The target was a bacterial DUF4258 domain-containing protein, or possibly a single domain of it. Its binding site combined the polar face of a helix with neighboring strands and loops, where hydrophobic side chains lay among charged ones.

Target sequence: MKPIRITKHAQEQFNYRGTTEEEIIETIQTSNWAPAELGRLEARKDFSFNSTWNKKFYKIKQVRPIFIEEESEIVVVTVYVYYV

The starting design was an 84-residue minibinder: NLTKDSLREMKFKGFDKIFEEALKLGLSTKEIEKILNKPQDKAEKALSKVSDSSSQKDLRDALYEIEHEQAMALKEIKAKAAAQ

In silico complex, binder last:
């Protein structure tokens, strides 16, 4: 697999939304890729969470990076995180 | 009514749309990042000036600064694309 690079834009998002570089990379490496808009790609992975986020308890955290496969690297442009 | 959290989400969404537009115009992710780094830093500084206790005027002033940086960044994106 090509090296994964996380843009500054995506990096600002993931800390605020409660994920990590490690979870983003794991999601891309271990999940099926699906098409996203504008020729981008996405992957999704559910992590067991069983913790509190913003004063509410959630069982599952889903990490959803949006990325582009370039010639020499995979570039993460944004990251969504959902709590269920 | 504005909150710090809503400004942060508007900041993320605004830069997402600029990134998408730049990709449509044919710029590489590295070219886009080079143009967006300073505007993103300036927008984050504007956001850091406000808190949950800030007045609506201070929140609107911060939003104006964020939108200004995004408008300047988009203008530079379009100029770069036109030069290619």
């Amino acid at each position: 697999m090509k090296p994964i690079r996380i843009t500054k834009h995506a990096q600002e998002q993931f800390n605020y939304r409660g994920t990590t570089e490690e979870e983003i990379i794991e999601t891309i490496q271990t999940s099926n890729w699906a098409p996203a808009e504008l020729g981008r790609l996405e992957a999704r992975k559910d992590f067991s969470f069983n913790s509190t986020w913003n004063k509410k308890f959630y069982k599952i955290k889903q990490v959803r990076p949006i990325f582009i496969e370039e010639e020499s690297e995979i570039v993460v442009v944004t990251v969504y995180v959902y709590y269920v | 009514n504005l909150t710090k959290d809503s400004l942060r989400e508007m900041k993320f969404k605004g830069f997402d749309k600029i990134f998408e537009e730049a990709l449509k115009l044919g710029l590489s992710t590295k070219e886009i990042e080079k143009i967006l780094n300073k505007p993103q830093d300036k927008a984050e500084k504007a956001l850091s000036k406000v808190s949950d206790s800030s007045s609506q005027k201070d929140l609107r002033d911060a939003l104006y600064e964020i939108e200004h940086e995004q408008a300047m960044a988009l203008k530079e994106i379009k100029a770069k694309a036109a030069a290619q």

Every structure and binding outcome described here was computed, and none was measured.

In the starting model, binder helix 1 laid F12 against target E12, Q13 and Y16, while its D16 hydrogen-bonded to target H9 and T78. Helix 2 reached target R5 through T29 and E33. Each mutant was built on the best design so far, the incumbent, and compared with it.

With K24R, predicted binding stayed level. The lysine on binder helix 1 had only grazed target L38, and the arginine found no lasting partner. Trading one positive side chain for another at this edge seemed to matter little, and the starting design remained the incumbent.

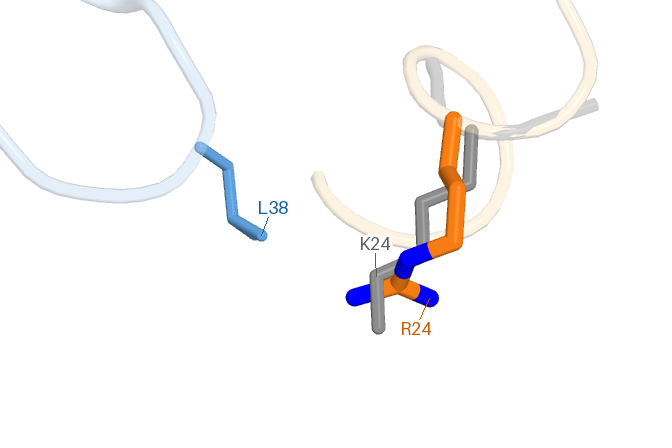
Binder replacement K24R beside target L38, with the old side chain in gray, the new one in orange and the target residue in blue. The close-ups each come from a single predicted structure, whose polar contacts are dashed; the text goes by what most predictions agree on, which may be fewer bonds.

With F19I, the binder was predicted to hold the target more firmly. On helix 1, the phenylalanine had rested against target V77, whereas the isoleucine met target H9. Binder Q40 lost its contacts with that histidine, and binder N37 gained a hydrogen bond to target K8. The smaller, branched side chain may have fitted better between the target's helix and strands. This mutant became the incumbent.

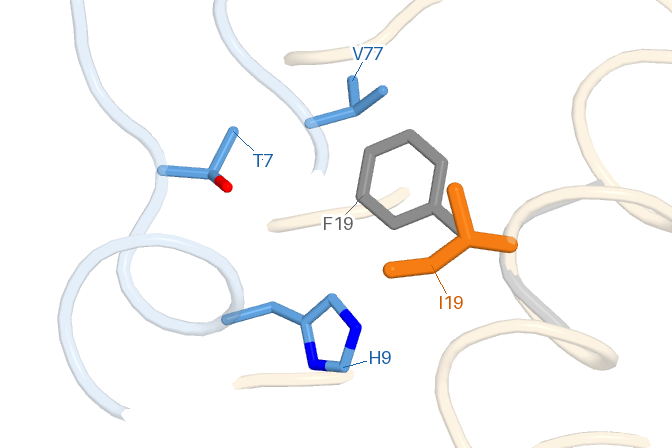
Binder replacement F19I with target T7, H9 and V77.

The R8Q mutant was expected to bind more avidly. Both side chains leaned on target Y16 from helix 1, and the mutant lost the salt bridge between binder K11 and target E12, so the contacts offered no clear explanation. Shedding a positive charge may have helped at a site rich in basic residues. The glutamine was kept.

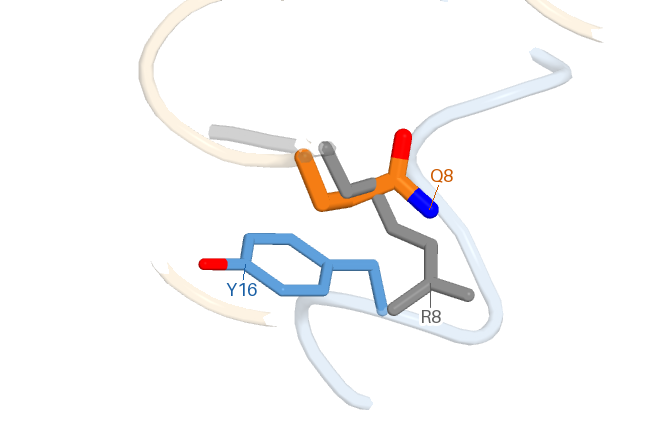
Binder replacement R8Q beside target Y16.

Computed against this incumbent, K24R came out flat for binding. The arginine settled more fully against target L38 than the lysine had, and the binder's K11 salt bridge returned, but binder T29 lost its backbone hydrogen bond to target E70. These shifts may have offset one another, and the replacement was not adopted.

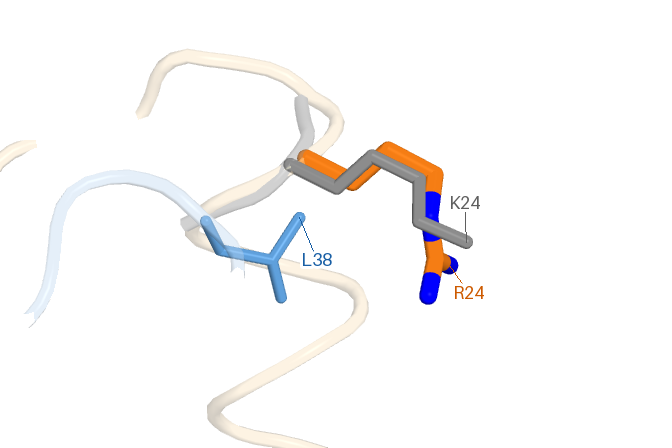
Binder replacement K24R near target L38.

Given T29L, modelled binding was about unchanged. The threonine on helix 2 had hydrogen-bonded to target R5 and E70 while touching V75. Leucine gave up those bonds and lay against target V75 and V77. Hydrophobic contact plausibly made up for the lost polar interactions, but the incumbent stood.

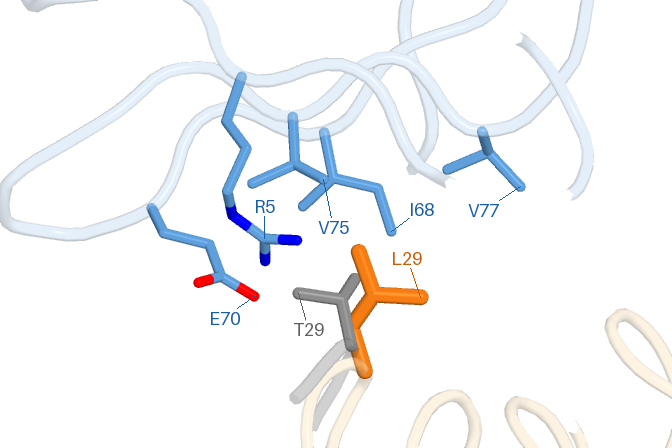
Binder replacement T29L among target R5, I68, E70, V75 and V77.

With Q8R/I19F/A22G, the binder held the target far less firmly in the prediction. Binder R8 still met target Y16, while the ring at position 19 lay against target T7 and V77 instead of H9. Binder position 22 had no stable contact either way, though glycine could have loosened helix 1. Undoing two helpful replacements probably contributed, but their share could not be separated from the glycine's. The mutant was discarded.

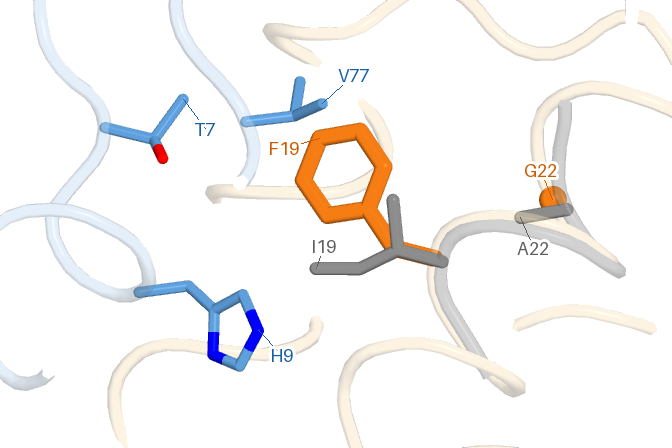
Binder replacements I19F/A22G with target T7, H9 and V77.

The K11F mutant was expected to bind less avidly. Both the lysine and the phenylalanine on helix 1 only brushed target E12, but elsewhere binder E9 lost its salt bridge to target R17, and binder N37 its hydrogen bond to target K8. A lysine can attract a glutamate even without close contact, which may explain why a nonpolar ring was a poor substitute. The binder kept K11.

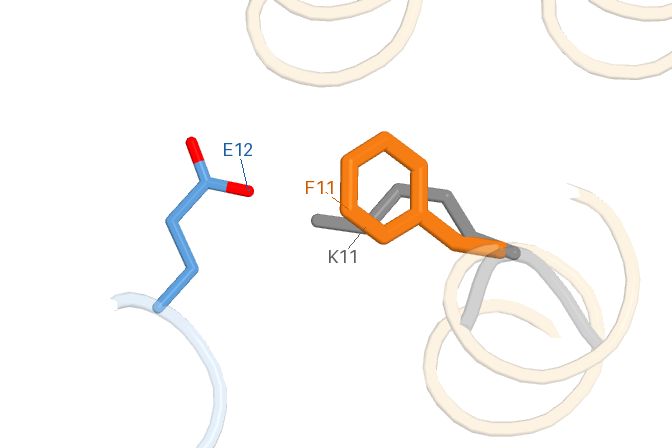
Binder replacement K11F beside target E12.

For K24R/L36V/E69H, the computed outcome was positive for binding. Binder R24 skimmed target L38 as the lysine had, and neither position 36 on helix 2 nor position 69 on helix 3 engaged the target before or after. Binder Q40 regained its hydrogen bond to target H9, while binder N37 went from hydrogen-bonding with target K8 to simply resting on it. The benefit may have been indirect, and no single replacement could be credited. All three entered the incumbent.

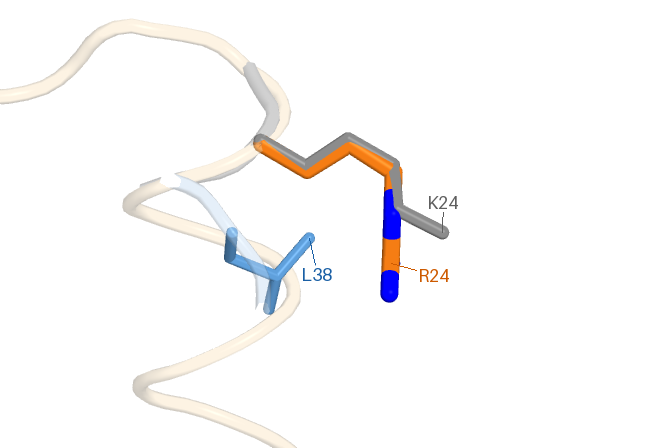
Binder replacement K24R alongside target L38.

On this background, T29L made predicted binding drop. The leucine again exchanged hydrogen bonds with target R5 and E70 for nonpolar contact with target V75 and V77. Gains elsewhere, including binder R24 against target L38, apparently did not cover the cost. The balance of this exchange seemed to depend on the rest of the binder, and threonine stayed.

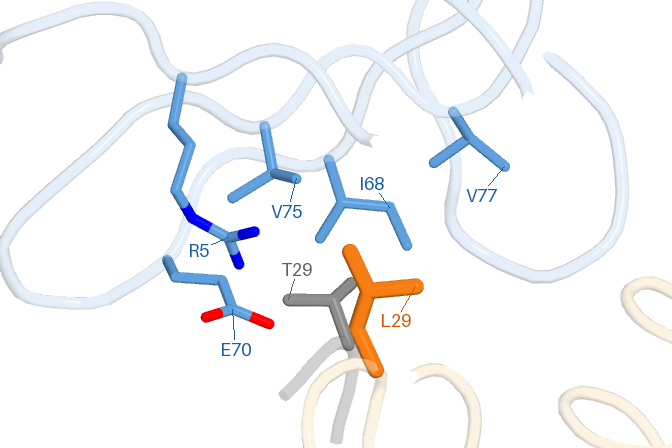
Binder replacement T29L facing target R5, I68, E70, V75 and V77.

With D5S/T29L/A83S, the modelled binder held the target less firmly. On helix 1, D5 had made a backbone hydrogen bond to target Y16, which the serine hardly reached. Binder L29 again lacked the threonine's hydrogen bonds, and position 83 on helix 3 stayed out of the interface. Binder L23 also slipped away from target I68. Losses at both ends of the site could have contributed, and none of the replacements was kept.

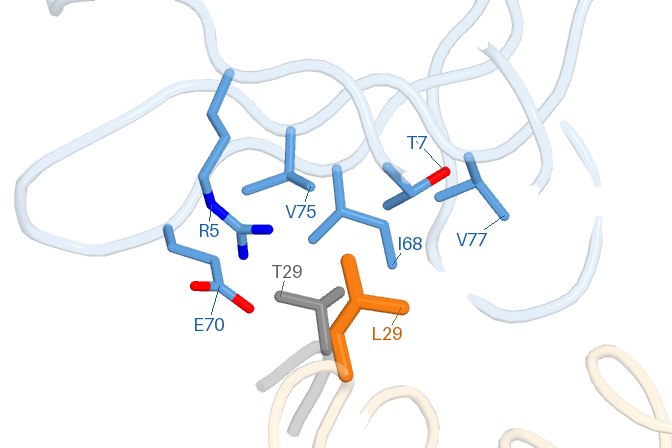
Binder replacement T29L with target R5, T7, I68, E70, V75 and V77.

The L7V/K13A/A43G mutant was predicted to bind more avidly. Positions 7 and 13 on helix 1 and position 43 on helix 2 made no sustained target contact in either form. Around them, however, binder D5 gained a hydrogen bond to target Y16 as binder E9 lost one, binder K11 paired with target E12, and binder D16 added a hydrogen bond to target Q13. Together, the smaller side chains may have let the helices settle differently. This mutant took over as the incumbent.

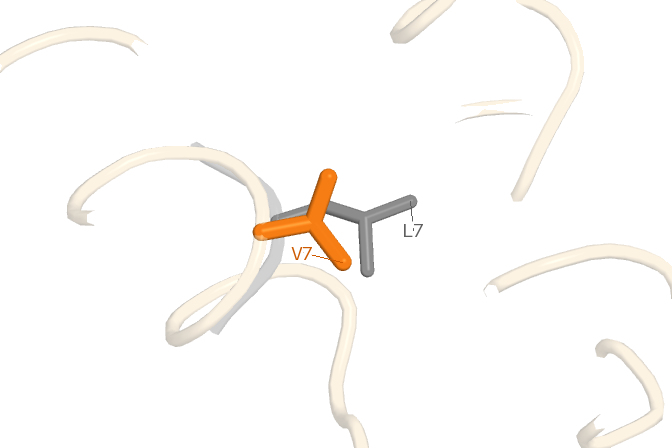
Binder replacement L7V, with no target residue near enough to be drawn.

Set against the incumbent, N37W was computed to be strongly negative for binding. Both side chains touched target K8 from helix 2, but with tryptophan, binder D41 lost its salt bridge to that lysine and binder D16 its hydrogen bond to target Q13. The bulky ring may have crowded the lysine and disturbed the surrounding polar network. The asparagine was retained.

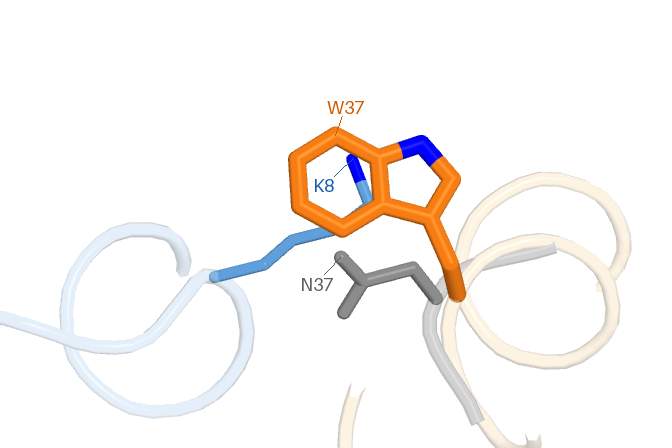
Binder replacement N37W beside target K8.

Predicted binding fell with Q40G. The glutamine on helix 2 had lain against target H9 and hydrogen-bonded to it, and glycine did neither. The salt bridge from binder D41 to target K8 disappeared too. Removing the side chain probably cost direct contact and may also have made the helix more flexible, so the incumbent stood.

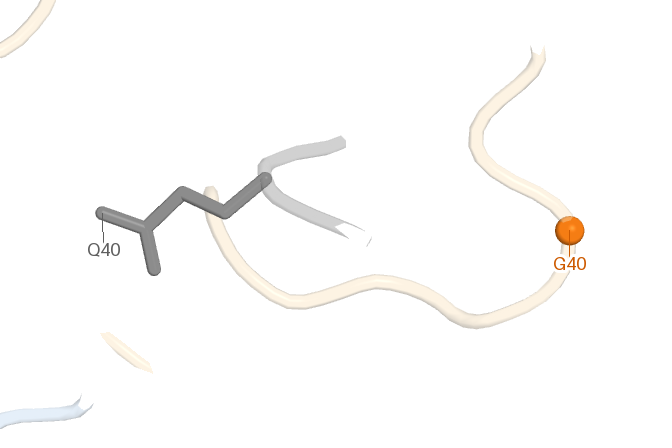
Binder replacement Q40G, with the old binder laid onto the new pose and no target residue close enough to show.

With I19H, the binder was predicted to hold the target about as firmly. The histidine on helix 1 touched target V77 instead of H9, and binder Q40 lost its hydrogen bond to target H9. Phenylalanine had also faced the valine yet fared worse than isoleucine, so the choice of partner alone did not explain this position, and size may have mattered. Isoleucine remained.

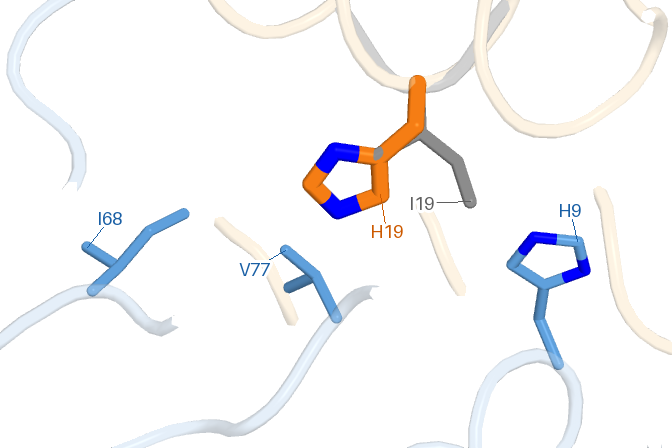
Binder replacement I19H with target H9, I68 and V77.

The D5N/Q8R/Q40G mutant was expected to bind far less avidly. Binder N5 and R8 both stayed in contact with target Y16, but G40 let go of target H9. Binder D16 lost its bond to target Q13, and binder E44 replaced D41 as the salt-bridge partner of target K8. Arginine at 8 and glycine at 40 had each fared worse than glutamine in single comparisons, so their costs may have added up. The mutant was set aside.

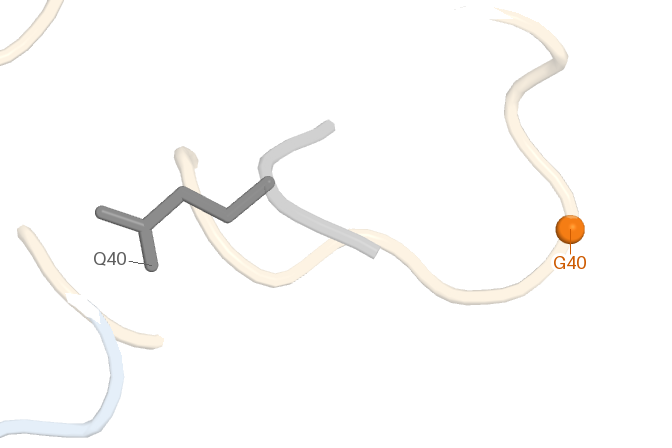
Binder replacement Q40G, shown with the old binder superimposed on the new pose and no target residue within drawing range.

For F15V/D16E/D41V, the computed effect on binding was negative. On helix 1, V15 met target H9 more fully than the phenylalanine had. The longer E16 formed a salt bridge with target R40 and touched T78, but gave up the aspartate's hydrogen bonds to target H9, Q13 and T78. On helix 2, V41 could not pair with target K8. Those polar losses were a plausible cause, though no replacement was tested alone, and none was carried forward.

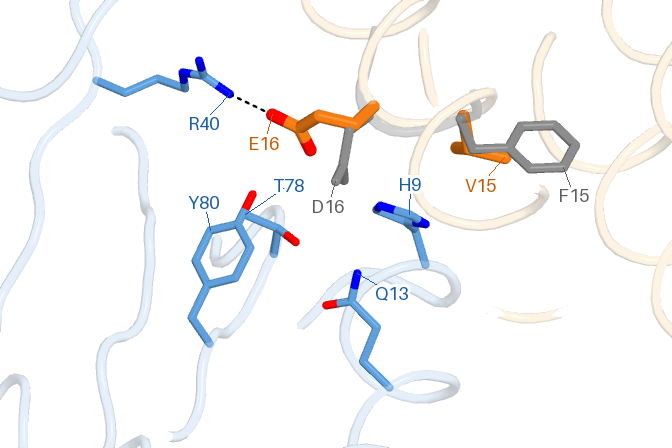
Binder replacements F15V/D16E with target H9, Q13, R40, T78 and Y80.

Given T29L, predicted binding stayed about level with the incumbent's. The leucine spread across target I68, E70, V75 and V77, and this broader contact may have compensated for the missing hydrogen bonds to target R5 and E70. The binder kept its threonine.

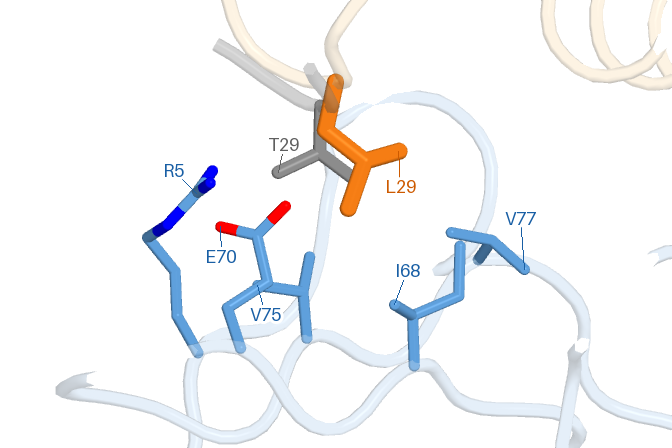
Binder replacement T29L next to target R5, I68, E70, V75 and V77.

The best design overall carried L7V/R8Q/K13A/F19I/K24R/L36V/A43G/E69H. It was predicted to bind far better than the starting design, and its interface was modelled with confidence.

Final sequence: NLTKDSVQEMKFAGFDKIIEEALRLGLSTKEIEKIVNKPQDKGEKALSKVSDSSSQKDLRDALYEIEHHQAMALKEIKAKAAAQ

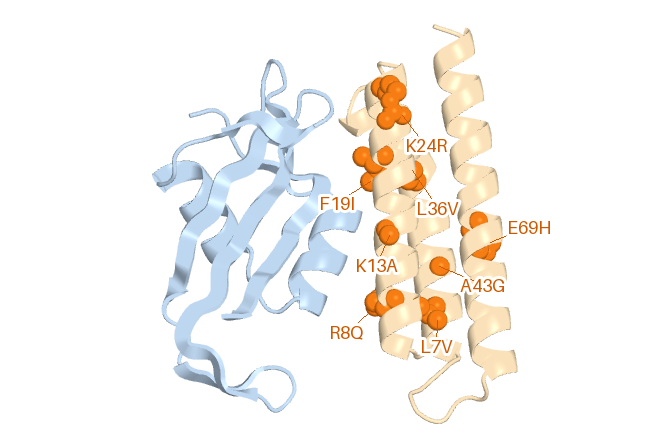
The whole final complex, with the target in pale blue, the binder in pale orange and side chains that differ from the start as orange spheres.

Against this target, the predictions favored a binder that surrounded target H9 with polar partners and modest hydrophobic bulk. On the binder, that meant a short hydrogen-bonding aspartate at 16, glutamine at 40, and isoleucine rather than phenylalanine at 19, where histidine was also tolerated. Aromatic binder F12 lay along the target helix and aliphatic binder L23 against the strands, though neither was varied. Beside target Y16, binder position 8 did better with neutral glutamine than with arginine. At binder position 29, threonine supplied both hydrogen bonds and close contact, and leucine at best matched it.

Around that center, the favored model paired opposite charges: binder E9, E20 and E33 with target R17, R40 and R5, binder K11 with target E12, and binder D41 with target K8. The predictions argued against large aromatics at binder positions 11 and 37, where lysine and asparagine did better, and against removing the side chain at 40. They also suggested looking beyond the interface, since two improved mutants changed only residues with little or no target contact.